The target is the riboflavin biosynthesis protein RibD C-terminal domain protein, from Bacilli.

Target sequence: MRELNIFLHMSLDGVVEGPKGAMDIDFIAYNKELEAFAEKTLSSVDTILWGRTTYEMMYAYWPDILSHQEATNYERRHAKWITDVRKVIASTSLKTAEWNNSTIVSENLNQYLKELKHTAGQDILVLGSPRLSRSLLSENLIDKITLTVSPTIVGNGLCLFENISSDLELISSKTFTSGALGLEYKVKH

Starting binder sequence: RRRRRRRRIARGFARRLRTFFFASFFPPMSPSVLNDPEFLRRFADRLEARGVYPELVEALRALLAAM

Folding the sequences together gives this model.
Amino acid sequence: MRELNIFLHMSLDGVVEGPKGAMDIDFIAYNKELEAFAEKTLSSVDTILWGRTTYEMMYAYWPDILSHQEATNYERRHAKWITDVRKVIASTSLKTAEWNNSTIVSENLNQYLKELKHTAGQDILVLGSPRLSRSLLSENLIDKITLTVSPTIVGNGLCLFENISSDLELISSKTFTSGALGLEYKVKH
Amino acid sequence: RRRRRRRRIARGFARRLRTFFFASFFPPMSPSVLNDPEFLRRFADRLEARGVYPELVEALRALLAAM
Repeated sequence: MRELNIFLHMSLDGVVEGPKGAMDIDFIAYNKELEAFAEKTLSSVDTILWGRTTYEMMYAYWPDILSHQEATNYERRHAKWITDVRKVIASTSLKTAEWNNSTIVSENLNQYLKELKHTAGQDILVLGSPRLSRSLLSENLIDKITLTVSPTIVGNGLCLFENISSDLELISSKTFTSGALGLEYKVKH
Repeated sequence: RRRRRRRRIARGFARRLRTFFFASFFPPMSPSVLNDPEFLRRFADRLEARGVYPELVEALRALLAAM
């Protein structure tokens, strides 16, 4: 059975986006250790689950990289991977999804995901969609939570763990030289 | 002096964009992408046309203006 997982960067107090909006993420203690942690998380994934806003941003960016003369081999490999990966878009407003291997789910998302988890394949990852991640957590659909925790208390913003109660089992923890943590938790149902 | 100020402003916006792309699970943007005004303009235009990420559009336009 496939796992449905989330991966997010957050502050110590659970903020994934500061009060000034989507670009308010300077609290993230970004370095090469966090890059490596994120890259490893993608290695077990064959399906990406997005909301509309994240899908549209990704589609606005990645296809142009394939034809960019100065893009690195790494960037082109990632552009190829994300073009081919199965994409599931949770949206009631998006009418068409023309990017390769895309499916819009406009109703009964919970049932769709339960059925998808019983198919053959690798993991399903919610990537770069904090509001969708919070919604799926509140509906008890997530199997694993992967987090980076940056050594900052933000005090206001979009909180991942709002109105959510769940018991967790620690899978792994790492400390980074920045003072950030890399954490993986299994969600107990 | 004006040229040095523009470079300082551009580097500041580029650093913010790099952090945003990391947080959005992009691989690190290469200097070639961050230094290509036509690529950045096309990206901003497509985001604006789709009506998403207005703060990112604003950041991209500001970077372009400083280049």

Nothing here was measured; all structures and binding effects are computational predictions.

## Trial 1: T19W and F26V

The T19W/F26V variant, modelled with the target, seemingly bound no differently from the starting design. In the binder's first helix, W19 traded target I25 for D26 and Y30. In the following loop, V26 left the target's hydrophobic M57, M58, Y61 and W62 for A38, L42 and a backbone hydrogen bond to H78. The starting design remained the current lead.

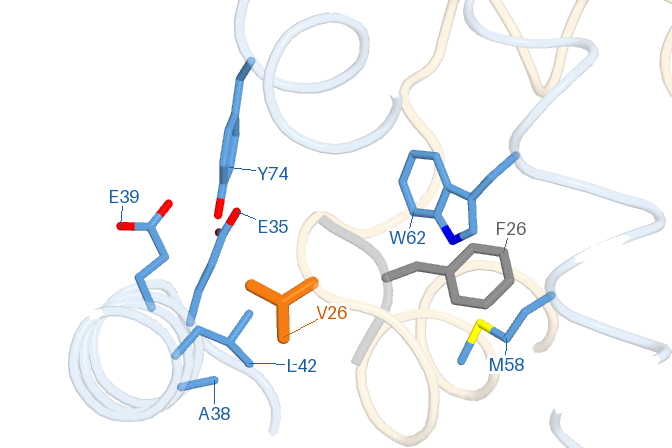
F26V near target A38, L42, M58 and W62, with the old side chain gray, the new one orange and target residues blue. These views use one predicted model apiece and draw its polar contacts as dashes; the discussion ignores those that don't recur across predictions.

## Trial 2: F22H and F26M

F22H with F26M didn't move predicted binding. Binder F22, in the first helix, had touched target H9, I28, Y30, L34 and E35; the more polar histidine kept only Y30. M26 found no lasting partner. Neither phenylalanine therefore seemed essential.

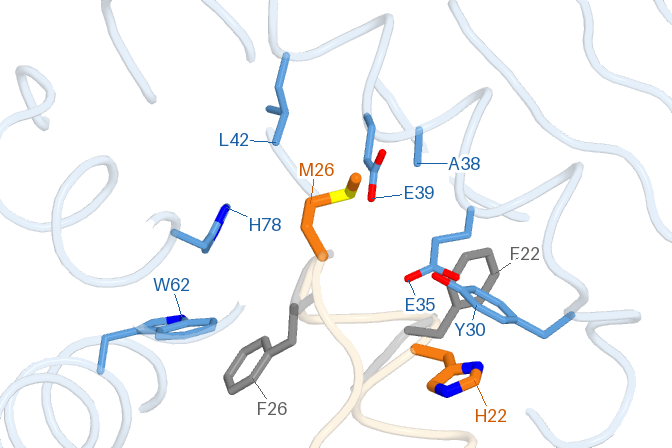
F22H and F26M, with target Y30, E35, A38 and W62.

## Trial 3: T19W

T19W alone: no change in predicted binding. The large indole lay against target Y30 instead of I25, apparently exchanging one nonpolar contact for another of similar value.

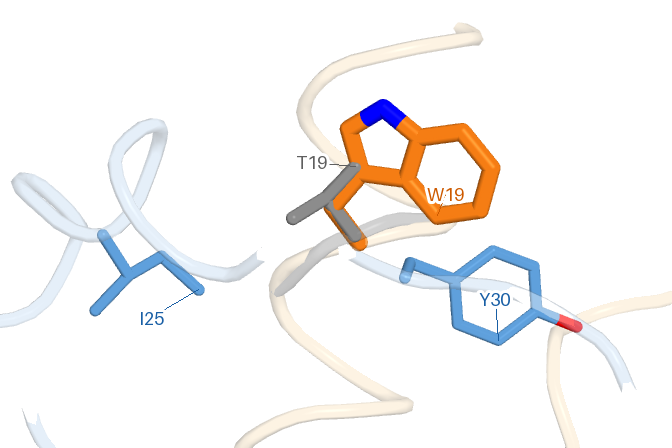
T19W beside target I25 and Y30.

## Trial 4: F22K and S24L

In the model, the F22K/S24L variant looked neither stronger nor weaker. Binder K22, like the histidine before it, retained only target Y30. Nearby, binder S24 had merely grazed target M57 and M58, whereas leucine settled against M57. That hydrophobic gain may have offset a loss, but the edits were not separated.

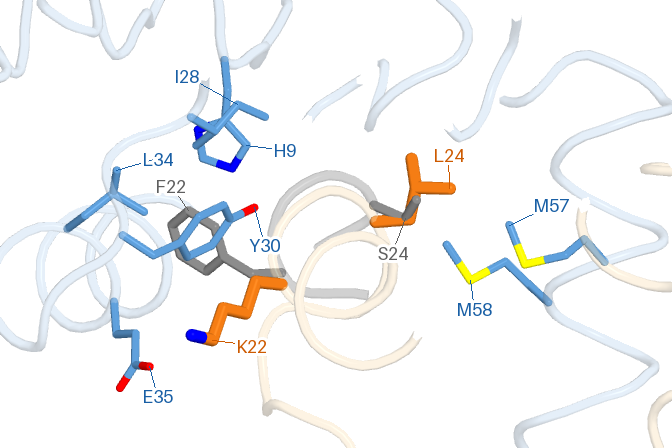
F22K and S24L, with target H9, Y30, L34, M57 and M58.

## Trial 5: F26Y and Y53E

F26Y with Y53E left computed binding about where it was. Binder Y26 met target H78 instead of the cluster around M58. In the loop before the binder's last helix, E53 lost target A22 but kept T53 and M57, suggesting that a ring was not required there.

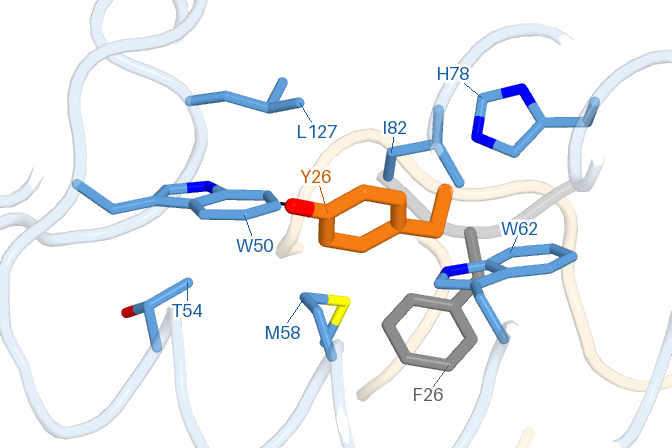
F26Y among target M58, W62 and H78.

## Trial 6: F39Y

F39Y: no shift in expected binding. This ring in the binder's third helix kept target Y61, D64, I65 and H68, and added hydrogen bonds to the backbone of Y61 and I65. These may only have repaid the cost of taking a hydroxyl out of water.

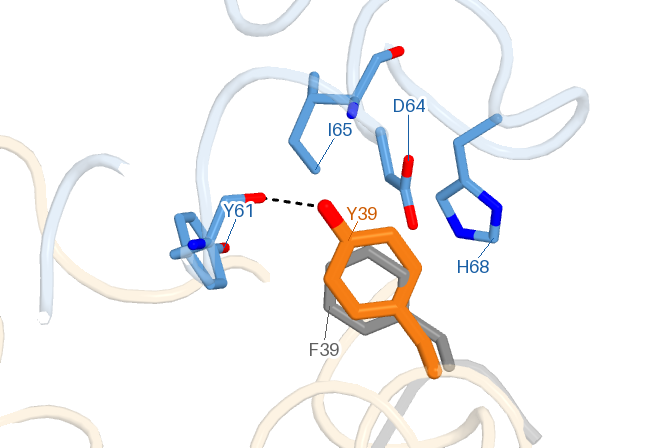
F39Y against target Y61, D64, I65 and H68.

## Trial 7: Y53T

The modelled Y53T variant seemed to bind much like the current lead. The small threonine gave up target A22 and T53 but still reached M57, the one partner shared by every side chain tried here.

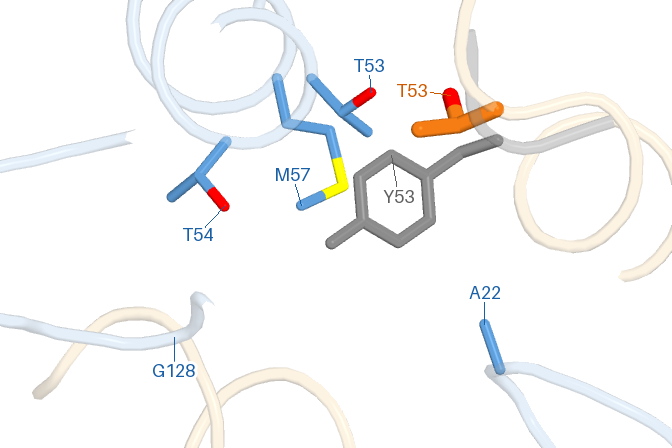
Y53T near target A22, T53 and M57.

## Trial 8: R50K

R50K made no appreciable difference to predicted binding. In the binder's third helix, lysine preserved the positive charge and the contact with target E56, but lost arginine's salt bridge to it. That ion pair apparently contributed little.

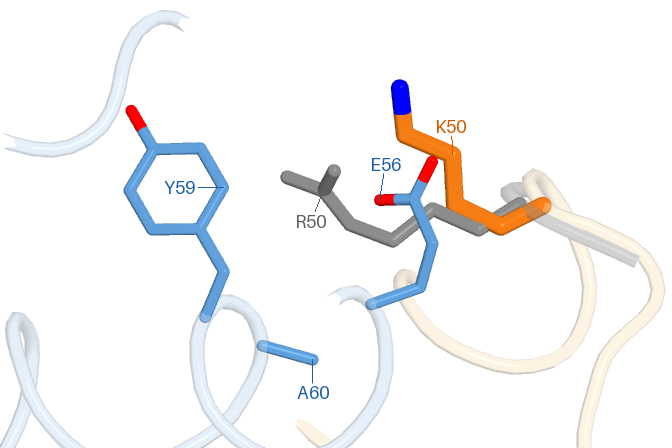
R50K beside target E56, Y59 and A60.

## Trial 9: F39A and E55D

F39A with E55D: computed binding held level. Binder A39 only brushed target D64 and H68, abandoning the ring's broad contact. In the last helix, the shorter D55 stayed against target M23 and gained a hydrogen bond to the backbone of A22. Either the ring was dispensable or gains elsewhere masked its loss.

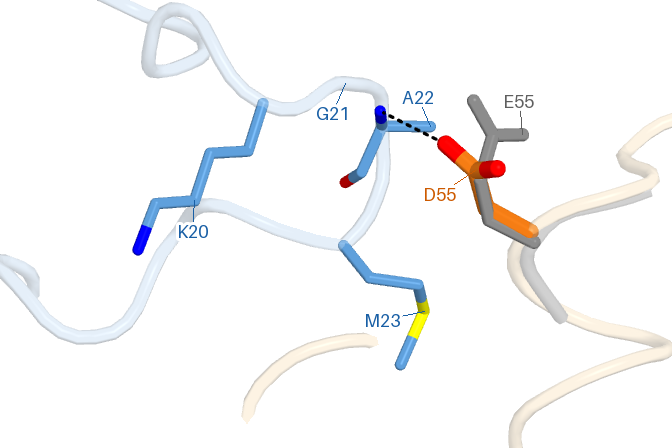
E55D beside target G21, A22 and M23.

## Trial 10: F25H and L47Y

The F25H/L47Y variant was modelled as a weaker binder. In the binder's first loop, F25 had reached target F7, H9, A38 and L127; histidine touched only M58. In the third helix, Y47 kept leucine's partners, target M57 and A60, and added E56. A polar ring in greasy surroundings or crowding at position 47 could have been responsible. The starting design stayed in front.

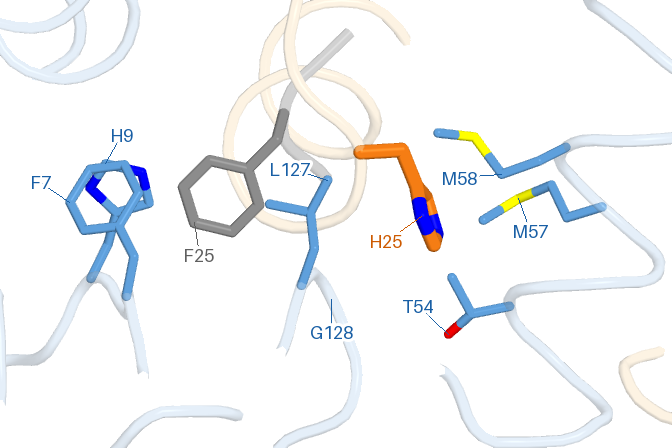
F25H among target F7, H9, M58 and L127.

## Trial 11: F43Y and A59T

F43Y with A59T improved predicted binding. In the binder's third helix, Y43 retained the ring's contacts with target A60 and Y61 and added a hydrogen bond to the backbone of M57. In the last helix, T59 rested against target M23, which alanine had scarcely reached. Binder R16 also gained a salt bridge to target D26.

Both edits plausibly tightened the fit, though neither was tested alone. They were carried forward together as the current lead.

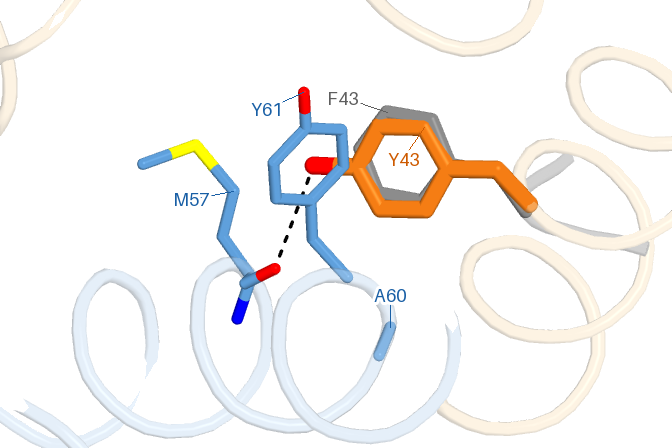
F43Y against target M57, A60 and Y61.

## Trial 12: T59V

T59V: no change in predicted binding. Valine, shaped much like threonine, kept the contact with target M23, so the hydroxyl seemed unnecessary. Binder R16 lost its hold on target M23 and D26 without an evident net cost. The current lead retained T59.

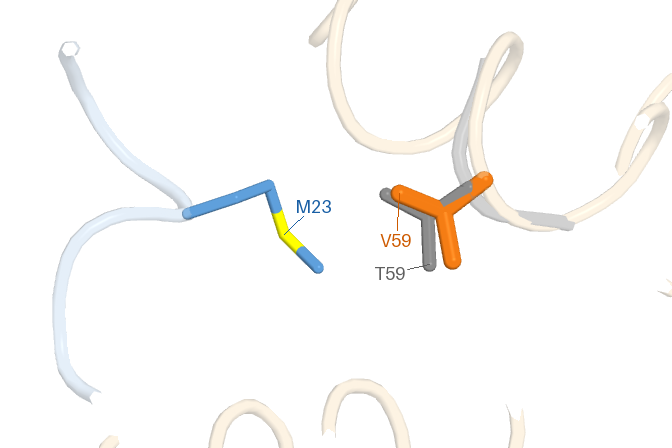
T59V beside target M23.

## Trial 13: F25G

The F25G variant was seemingly a stronger binder in the model. In the current lead, binder F25 had shifted to lie against target M57, M58, Y61 and W62; glycine made no persistent contact at all.

The contacts do not explain the gain. Removing the side chain may have relieved crowding or freed the loop's backbone, which the earlier histidine would not have done in the same way. G25 joined Y43 and T59 in the current lead.

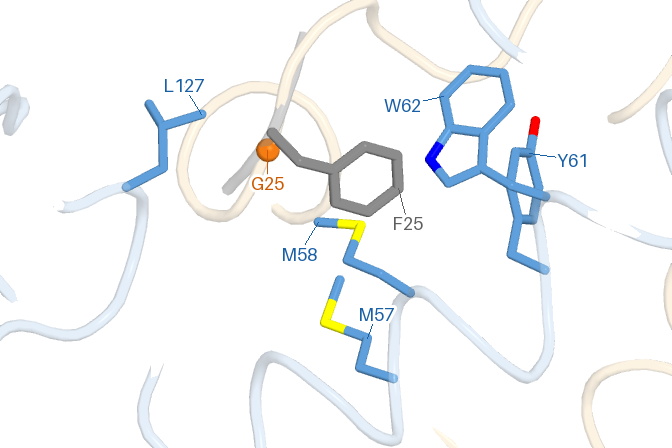
F25G near target M57, M58, Y61 and W62.

## Trial 14: T19I

T19I didn't move expected binding. Isoleucine kept threonine's contacts with target I25 and I28 and extended to Y30. As with tryptophan, extra hydrophobic bulk bought nothing evident, and the current lead kept T19.

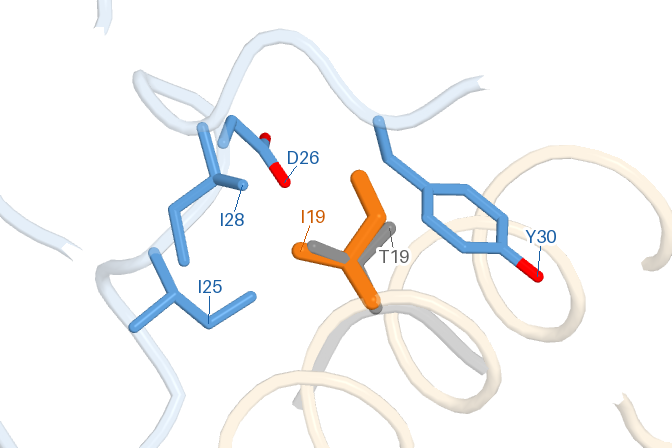
T19I among target I25, I28 and Y30.

## Trial 15: Y43Q and E55D

Y43Q with E55D: a worse predicted binder. Binder Q43 hydrogen-bonded to target D64 and the backbone of A60 and Y61, but lost tyrosine's bond to M57 and its packing against A60. Binder D55 kept the hydrogen bond to target A22 while its packing moved from G21 and A22 to M23.

Since E55D had been tolerated alongside F39A, losing the ring is the likelier cause, though it was not isolated. Neither edit was kept.

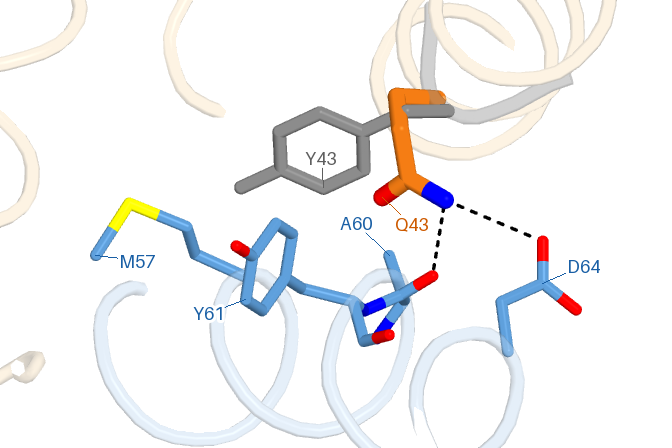
Y43Q with target M57, A60, Y61 and D64.

## Trial 16: R16M and F20Y

The R16M/F20Y variant came out of modelling as a weaker binder. In the first helix, M16 still touched target M23 but could not form the salt bridge to D26. Binder Y20 kept target A22, M23, I25 and M57, bringing a hydroxyl into largely nonpolar surroundings without a new hydrogen bond. The salt bridge had vanished harmlessly with T59V, which points tentatively to that hydroxyl. Both edits were dropped.

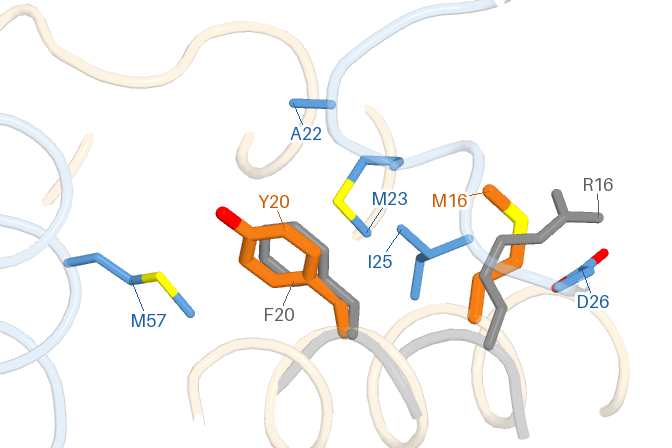
R16M and F20Y, with target A22, M23, I25, D26 and M57.

## What this target wants from a binder

The best design came from trial 13. It carried F25G, F43Y and A59T, and was predicted to bind better than the start, with a confidently modelled interface.

Final binder sequence: RRRRRRRRIARGFARRLRTFFFASGFPPMSPSVLNDPEFLRRYADRLEARGVYPELVETLRALLAAM

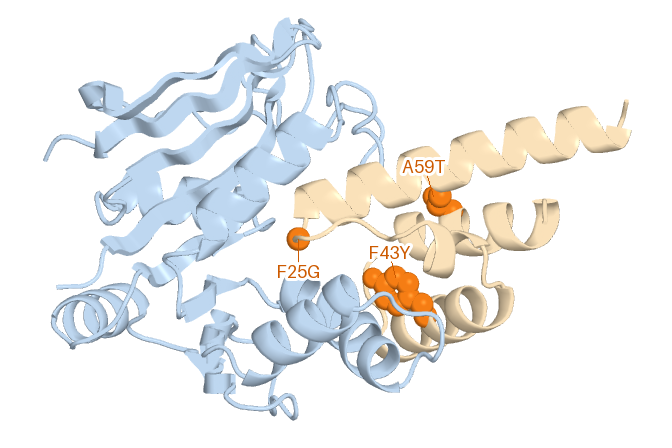
The final complex, with the target pale blue, the binder pale orange and the side chains that differ from the start as orange spheres.

The predictions favor hydrophobic cover over target M23, M57, A60 and Y61, supplied by binder F20, F21, Y43, L47 and L56. They favor tyrosine at binder position 43, combining a ring with a hydrogen bond to target backbone; a small branched residue at 59, against target M23; and glycine at 25. Binder R42 and R46 paired with target D64, and S30 and D36 hydrogen-bonded to target E75 and H68, but none of these four was varied.

Binder positions 19, 22, 26, 39, 50 and 53 tolerated change, and extra contacts there brought no predicted benefit. The combinations to avoid were H25 with Y47, Q43 with D55, and M16 with Y20. Each put a more polar side chain on the hydrophobic face around target M57, a suggestive pattern, although paired edits leave the individual blame uncertain.